The starting design was a 77-residue helical minibinder that rested its second and third helices against an iron chaperone from Aerococcaceae.

Target sequence: MQAYIQELQNPIQAQQLQQIYDLIQTEFPKLEYAVKWNQPMFLDHGTYIIGFSVSKHYVNVAPEIATMEHFAAEIQARQYATTKNYLKLGATDTVDLDLIRRMIAFNIEEKKDYQKFWR

Starting binder sequence: NENRLLIKKLKELFKKLKAAPTIKEALKYYQEIAEIYKKARQKKNTYLETVAYFYIQKAEKYILKRFKREKRERKRQ

Predicted structure:
């Protein structure tokens, strides 16, 4: 994950991802790092928990559709841009680390007995 | 008034951003500028929003130029 961040060409996006990675390292050290489809992601017992990508204008946070739906009202209240699959962090957005923490914790609990990679 | 104080704060934050010892520290000041911008937008304070957006653009240009310069200097070493 650190190598992925260090290769980013946008220092604002690099810092946004660094904040999220620091959270994961500190509070979720058991998550397994993987790169699939050129995208960094974190797994628990082989199942997908959360992943990331960057575009020109956004850091995309992908916690699966079900988690986007579960936190939809809170995401809307913070006025983040979204798709069905992504929470999108623009350059002027503050990274809501508490929301991301709760998304990760929710996915770990919801998928603790889950056997497939995706929901 | 409130706008005058916040515009003074924007100027101070941009000066601190340019004087920051590292890009990481400059980005902390960038986020403070961004918070003023987002609050002005949320409150529909168009004048403050426009001034804050001007400082966002200046800060982004400065940070990107500094980032590229520091990468180039690391390659020389």

Every structure and every shift in binding described here was computed, and none was checked by experiment.

The binder spanned two neighboring patches of the target: a loop and helix running from Gln9 to Gln15, and a loop from Ala91 to Thr94. On the binder's second helix, Leu27 lay against target Ile12 and Gln15, Tyr30 bridged target Ile12 and Ala91, and Ala34 sat on target Thr92. Binder Glu35 and Lys38 hydrogen-bonded to target Thr94, and Lys38 also bonded to the backbone of target Thr92. Along the third helix, Ile56 met target Thr92, Glu60 met target Ile12, Ile63 touched target Pro11, and Phe67 covered target Gln9 and Pro11. Each new design was made from the best one so far, the template, and compared with it.

The first design carried Ala34→Met in the second helix, and its predicted binding trailed far behind the template's. Alanine had fitted its methyl group against target Thr92, whereas with methionine the binder could not be reliably placed on the target. A long side chain probably had no room where the helix ran so close to the loop.

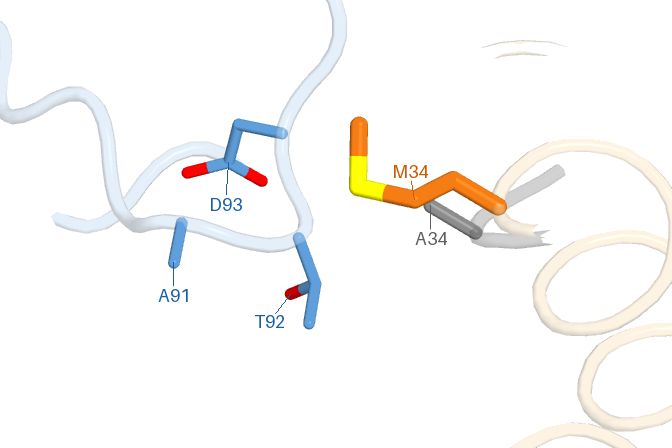
Ala34→Met near target Ala91, Thr92 and Asp93, with the old side chain in gray, the new one in orange and target residues in blue. In every panel, a dashed line is a polar contact in that particular model; only those that persist from model to model count as bonds in the text.

Next came Ile63→Leu in the third helix. My read: probably a gain in affinity. Leucine only grazed target Pro11, which isoleucine had pressed against, but binder Phe67 picked up a contact with target Asn10. Moving the side chain's branch away from the backbone may have let the helix settle more comfortably. This design became the template.

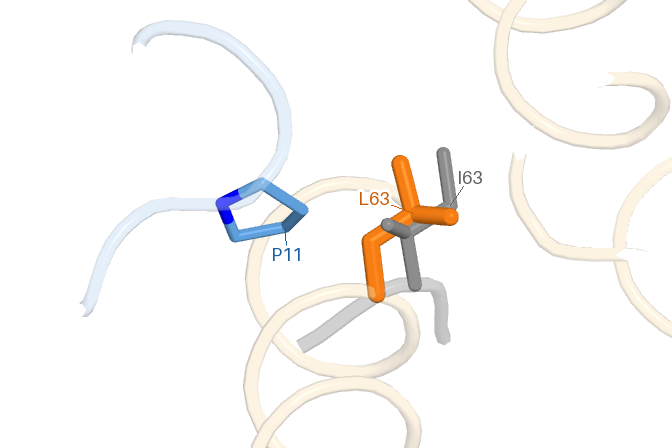
Ile63→Leu beside target Pro11.

Modeling suggested that, upon Lys68→Tyr, the binder lost much of its affinity. This third-helix lysine had made no lasting contact with the target, yet the tyrosine version had no well-defined binding position. The contacts did not explain the loss, though a bulky ring may have been hard to fit at the edge of the interface. Lys68 stayed.

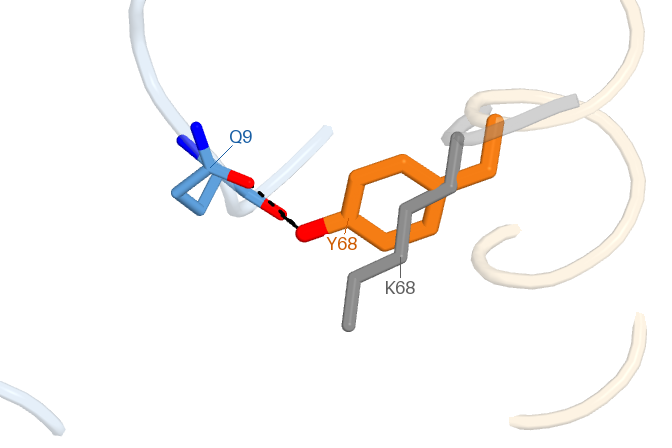
Lys68→Tyr beside target Gln9.

With Phe67→Val, the binder was expected to grip the target more loosely than the template did. The phenyl ring had stretched across target Gln9, Asn10 and Pro11, while valine reached only the proline. The short, branched side chain apparently covered too little of this stretch, and the mutation was dropped.

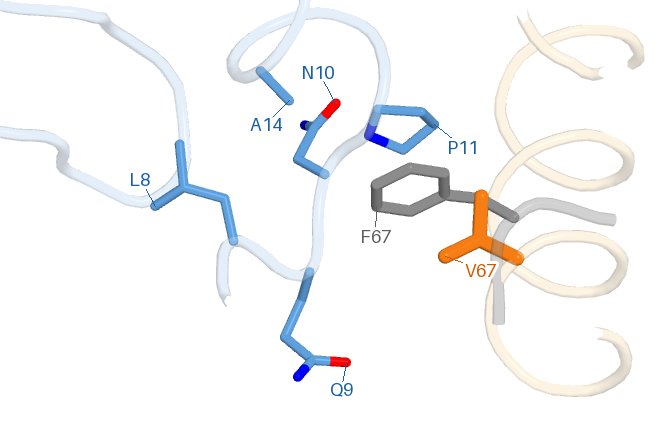
Phe67→Val with target Leu8, Gln9, Asn10, Pro11 and Ala14.

The following design paired Tyr37→Gln with Phe67→Leu, and its computed binding fell far short of the template's. Tyr37, on the second helix, had only brushed target Thr92, while Phe67 had covered target Gln9 through Pro11. Without the two rings, no convincing complex emerged. Neither mutation was tried alone, so the blame could not be divided, and neither was kept.

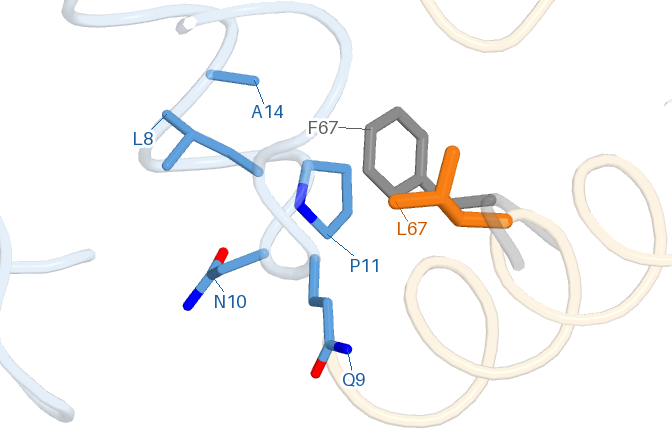
Phe67→Leu with target Leu8 through Pro11 and Ala14.

For Leu27→Phe together with Lys75→Val, my read was probably no real difference in affinity. Phenylalanine kept leucine's contacts with target Ile12 and Gln15 and extended to target Gln19, while binder position 75 stayed unengaged. Salt bridges formed from binder Lys24 to target Asp22 and from binder Lys38 to target Asp93, and binder Leu64 met target Pro11. However, Lys38 gave up its hydrogen bonds to target Thr92 and Thr94, and binder Phe67 left target Asn10. The gains and losses may have canceled out, and the template was unchanged.

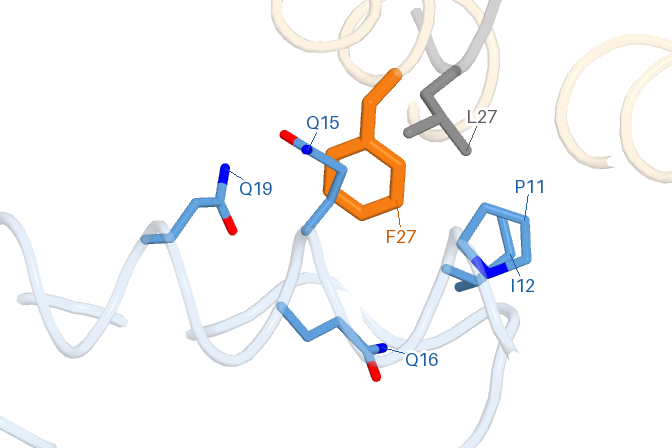
Leu27→Phe with target Pro11, Ile12, Gln15, Gln16 and Gln19.

Upon Leu63→Met, modeling pointed to a large loss of affinity. Leucine had touched target Pro11 only lightly, but methionine left the binder without a dependable placement. Since isoleucine and leucine had both supported a complex, this site may prefer a compact, branched hydrophobic group to a longer, flexible one. Leu63 remained.

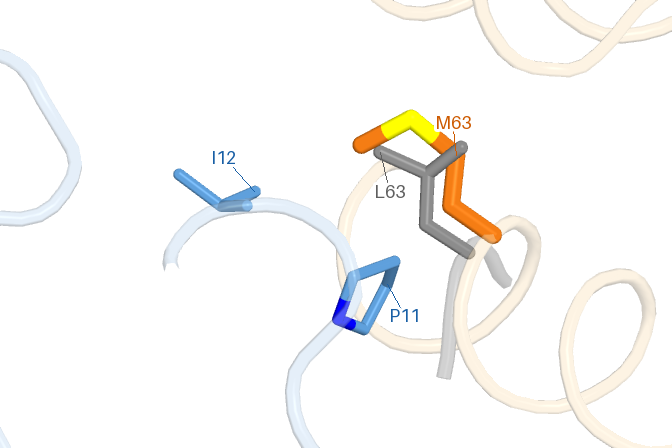
Leu63→Met beside target Pro11 and Ile12.

Once Lys75→Glu was made, the binder was predicted to hold on about as tightly as the template. Neither side chain engaged the target steadily from this spot near the end of the third helix, which may be why reversing the charge mattered little. Binder Phe67 lost touch with target Asn10, and binder Lys71 lost a hydrogen bond to the backbone of target Leu8, at no evident cost. The mutation was not carried forward.

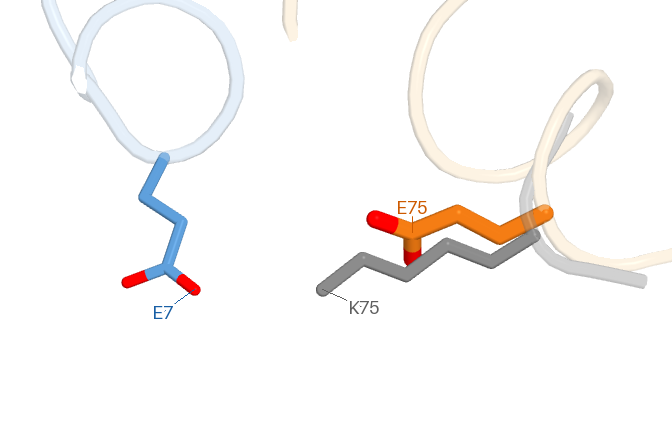
Lys75→Glu with target Glu7.

Predicted binding by the Lys68→Thr design resembled that of the template. Threonine, like lysine, formed no persistent contact with the target. Its tolerance suggested that the earlier trouble at this position came from adding tyrosine more than from removing the positive charge. The template kept its lysine.

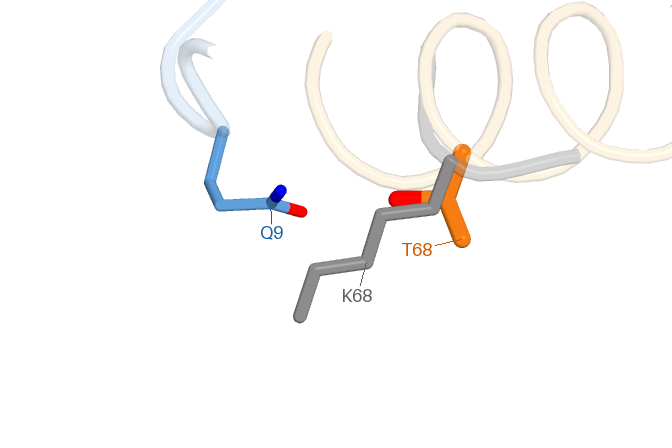
Lys68→Thr beside target Gln9.

My read on Phe67→Met was probably a large loss in affinity. Phenylalanine had lain over target Gln9, Asn10 and Pro11, but the methionine design found no clear seat on the target. Methionine is hydrophobic too, so the missing ingredient was plausibly the ring's flat, rigid face. This design was set aside.

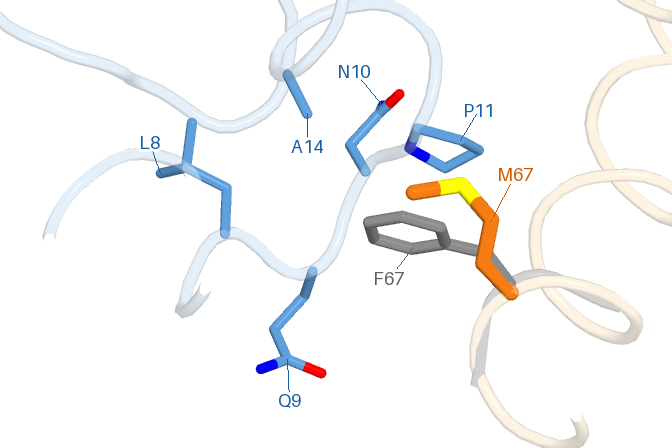
Phe67→Met, laid onto the earlier design's pose, with target Leu8 through Pro11 and Ala14.

Modeling indicated that, with Phe67→Tyr, the binder gained affinity. The ring still rested on target Gln9 and Pro11, though no longer on Asn10, and the residue now hydrogen-bonded to the backbone of target Leu8. Loops often leave backbone groups exposed, so an aromatic ring tipped with a hydroxyl seemed well suited here. Although binder Lys38 lost its bond to target Thr94, this design became the template.

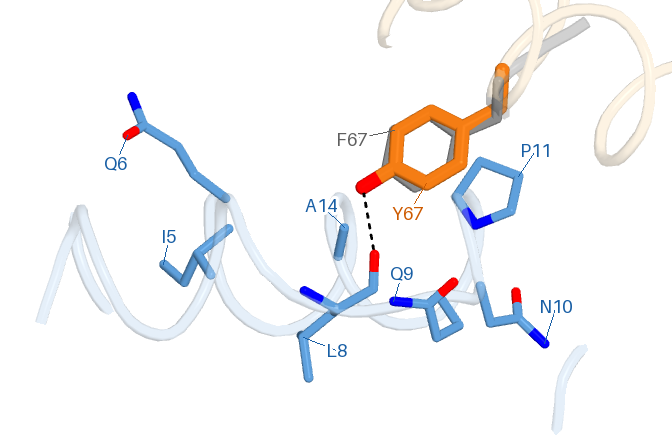
Phe67→Tyr with target Ile5, Gln6, Leu8 through Pro11, and Ala14.

After Gln31→Ser in the second helix, the binder's expected grip was about the same as the template's. Glutamine had skimmed target Thr92, Asp93 and Thr94, and the shorter serine made no consistent contact. Those glancing touches probably contributed little in this template. Gln31 was retained.

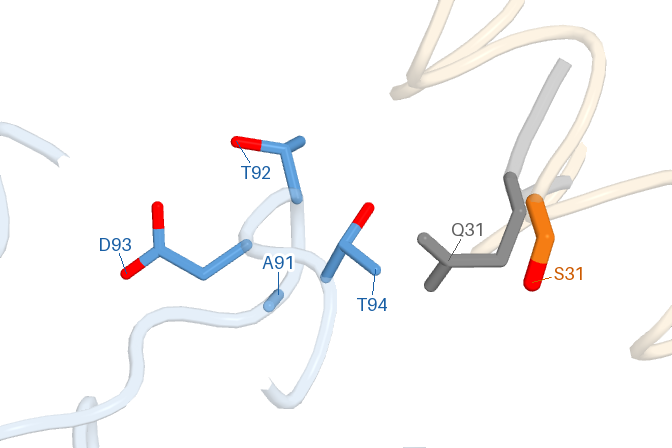
Gln31→Ser with the target loop from Ala91 to Thr94.

Computed binding by the Ala34→Leu design lagged far behind the template's. As with methionine, alanine's close fit against target Thr92 gave way to a complex too uncertain to interpret. Two larger side chains of different shapes had now behaved alike, strengthening the inference that space here was tight. Ala34 stayed.

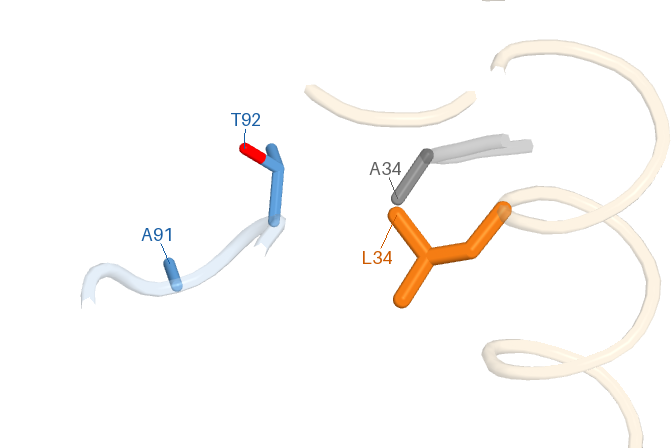
Ala34→Leu beside target Ala91 and Thr92.

Then came Leu64→Ile in the third helix, which I read as a probable gain in affinity. Leucine had hardly reached target Gln9 and Pro11, whereas isoleucine settled against target Asn10. On the binder's second helix, Leu27 added a contact with target Pro11, Gln31 hydrogen-bonded to target Gln15, and Lys38 recovered its bond to target Thr94. Binder Tyr67, meanwhile, lost its bond to the backbone of target Leu8. A small change in shape seemed to have adjusted the fit of both helices, and this design became the template.

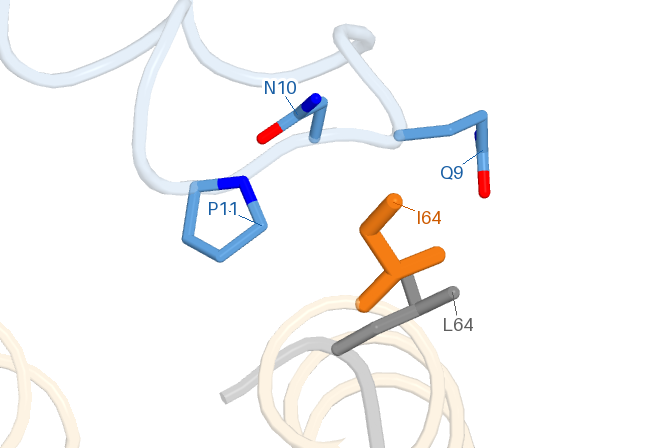
Leu64→Ile with target Gln9, Asn10 and Pro11.

When Lys38→Arg and Phe54→Lys were made together, modeling suggested that affinity rose. Arginine kept the hydrogen bond to the backbone of target Thr92 but lost lysine's packing there and its bond to target Thr94. Binder Ala34 also eased off target Thr92. Position 54, on the binder's third helix, had no stable contact before or after. The contacts did not account for the gain, and neither mutation could be credited alone. Both entered the template.

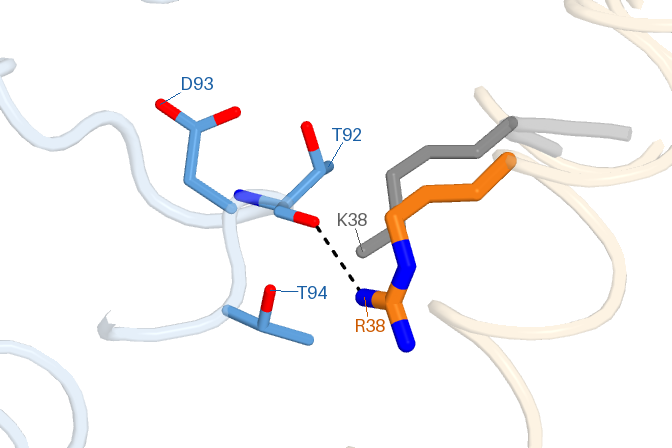
Lys38→Arg with target Thr92, Asp93 and Thr94.

With Leu27→Phe made on its own, the binder was predicted to grip far more loosely than the template. Leucine had touched target Pro11, Ile12 and Gln15, and phenylalanine lost the proline. Hydrogen bonds from binder Gln31 to target Gln15 and from binder Glu60 to target Asn10 disappeared, as did binder Leu63's contact with target Ile12. In exchange, binder Ile23 met target Gln15, binder Ala34 returned to target Thr92, and binder Lys24 formed a salt bridge with target Asp22. The ring had been tolerated alongside Lys75→Val in an earlier template, so its cost may have depended on how the interface had since settled. Leu27 was kept.

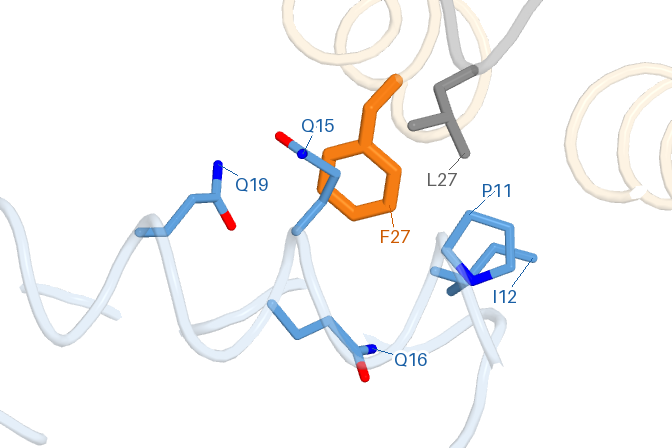
Leu27→Phe with target Pro11, Ile12, Gln15, Gln16 and Gln19.

Modeled binding by the design combining Gln31→Met and Glu60→Asp trailed the template's by a wide margin. Methionine gave up glutamine's hydrogen bond to target Gln15 and merely grazed target Thr92 through Thr94. Aspartate, a carbon shorter than glutamate, lost the bond to target Asn10 and the packing on target Ile12, only brushing that residue and target Ala91. Binder Leu27 also left target Pro11, and binder Tyr30 lost a bond to the backbone of target Ala91. Either mutation could have been responsible, and both were discarded.

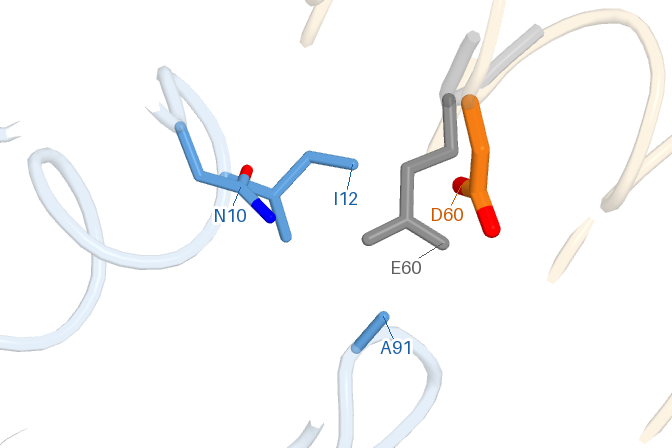
Glu60→Asp with target Asn10, Ile12 and Ala91.

My read on Lys71→Ala was probably no real change in affinity. This third-helix lysine had hydrogen-bonded to the backbone of target Gln6 and Leu8, and alanine offered nothing in their place. Bonds made by a flexible, exposed side chain may be worth little, because water competes for the same partners. The template stood.

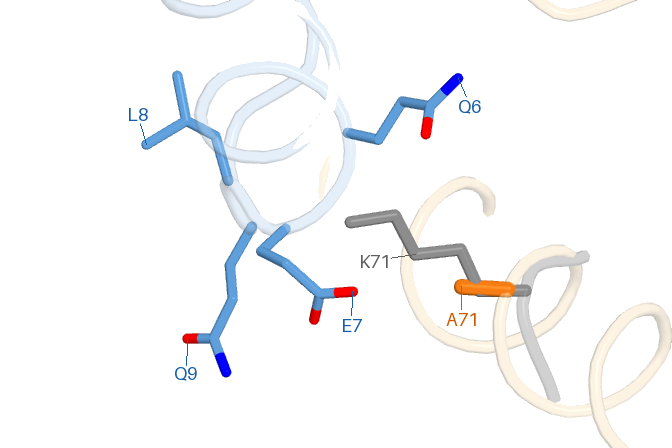
Lys71→Ala with target Gln6, Glu7, Leu8 and Gln9.

Modeling suggested that, upon Lys68→Asn, the binder retained its affinity. In this template, lysine lay against target Gln9 and hydrogen-bonded to it. Asparagine kept the packing and bonded to that residue's backbone, while binder Tyr67 lost contact with target Asn10. One polar arrangement apparently substituted for another, and the mutation was not adopted.

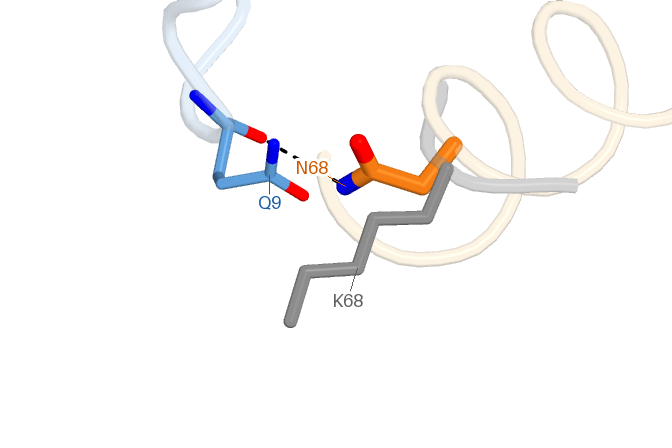
Lys68→Asn beside target Gln9.

The best design overall therefore carried Lys38→Arg, Phe54→Lys, Ile63→Leu, Leu64→Ile and Phe67→Tyr. It was predicted to bind far better than the starting design, with a confidently modeled interface.

Final binder sequence: NENRLLIKKLKELFKKLKAAPTIKEALKYYQEIAEIYRKARQKKNTYLETVAYKYIQKAEKYLIKRYKREKRERKRQ

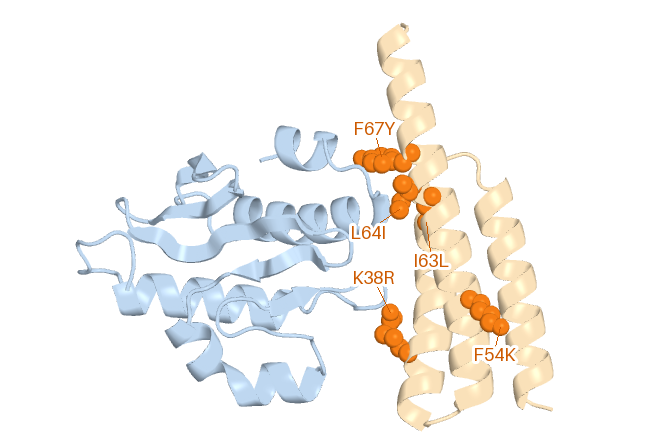
The final complex, with the target in pale blue, the binder in pale orange and the side chains that differ from the start as orange spheres.

Against this target, the predictions favored a binder closely shaped to the stretch from target Gln9 to Gln15. On the binder's third helix, that meant an aromatic ring at position 67, preferably tyrosine, over target Gln9 through Pro11, with isoleucine at 64 against target Asn10 and leucine at 63 against target Ile12. On the second helix, leucine was the safer choice at 27. Binder Gln31 and Glu60 supplied hydrogen bonds to target Gln15 and Asn10, and replacing them together was costly.

At the target loop from Ala91 to Thr94, the favored design kept a small alanine at binder position 34, bonded to the backbone through binder Tyr30 and Arg38, and rested binder Tyr37 and Ile56 on target Thr92. Arg38 was favored as a pair with Lys54 and was never tested alone. Binder positions 71 and 75 were forgiving, and 68 accepted lysine, threonine or asparagine. The predictions argued against bulk at 34, methionine at 63, a nonaromatic side chain at 67 and tyrosine at 68.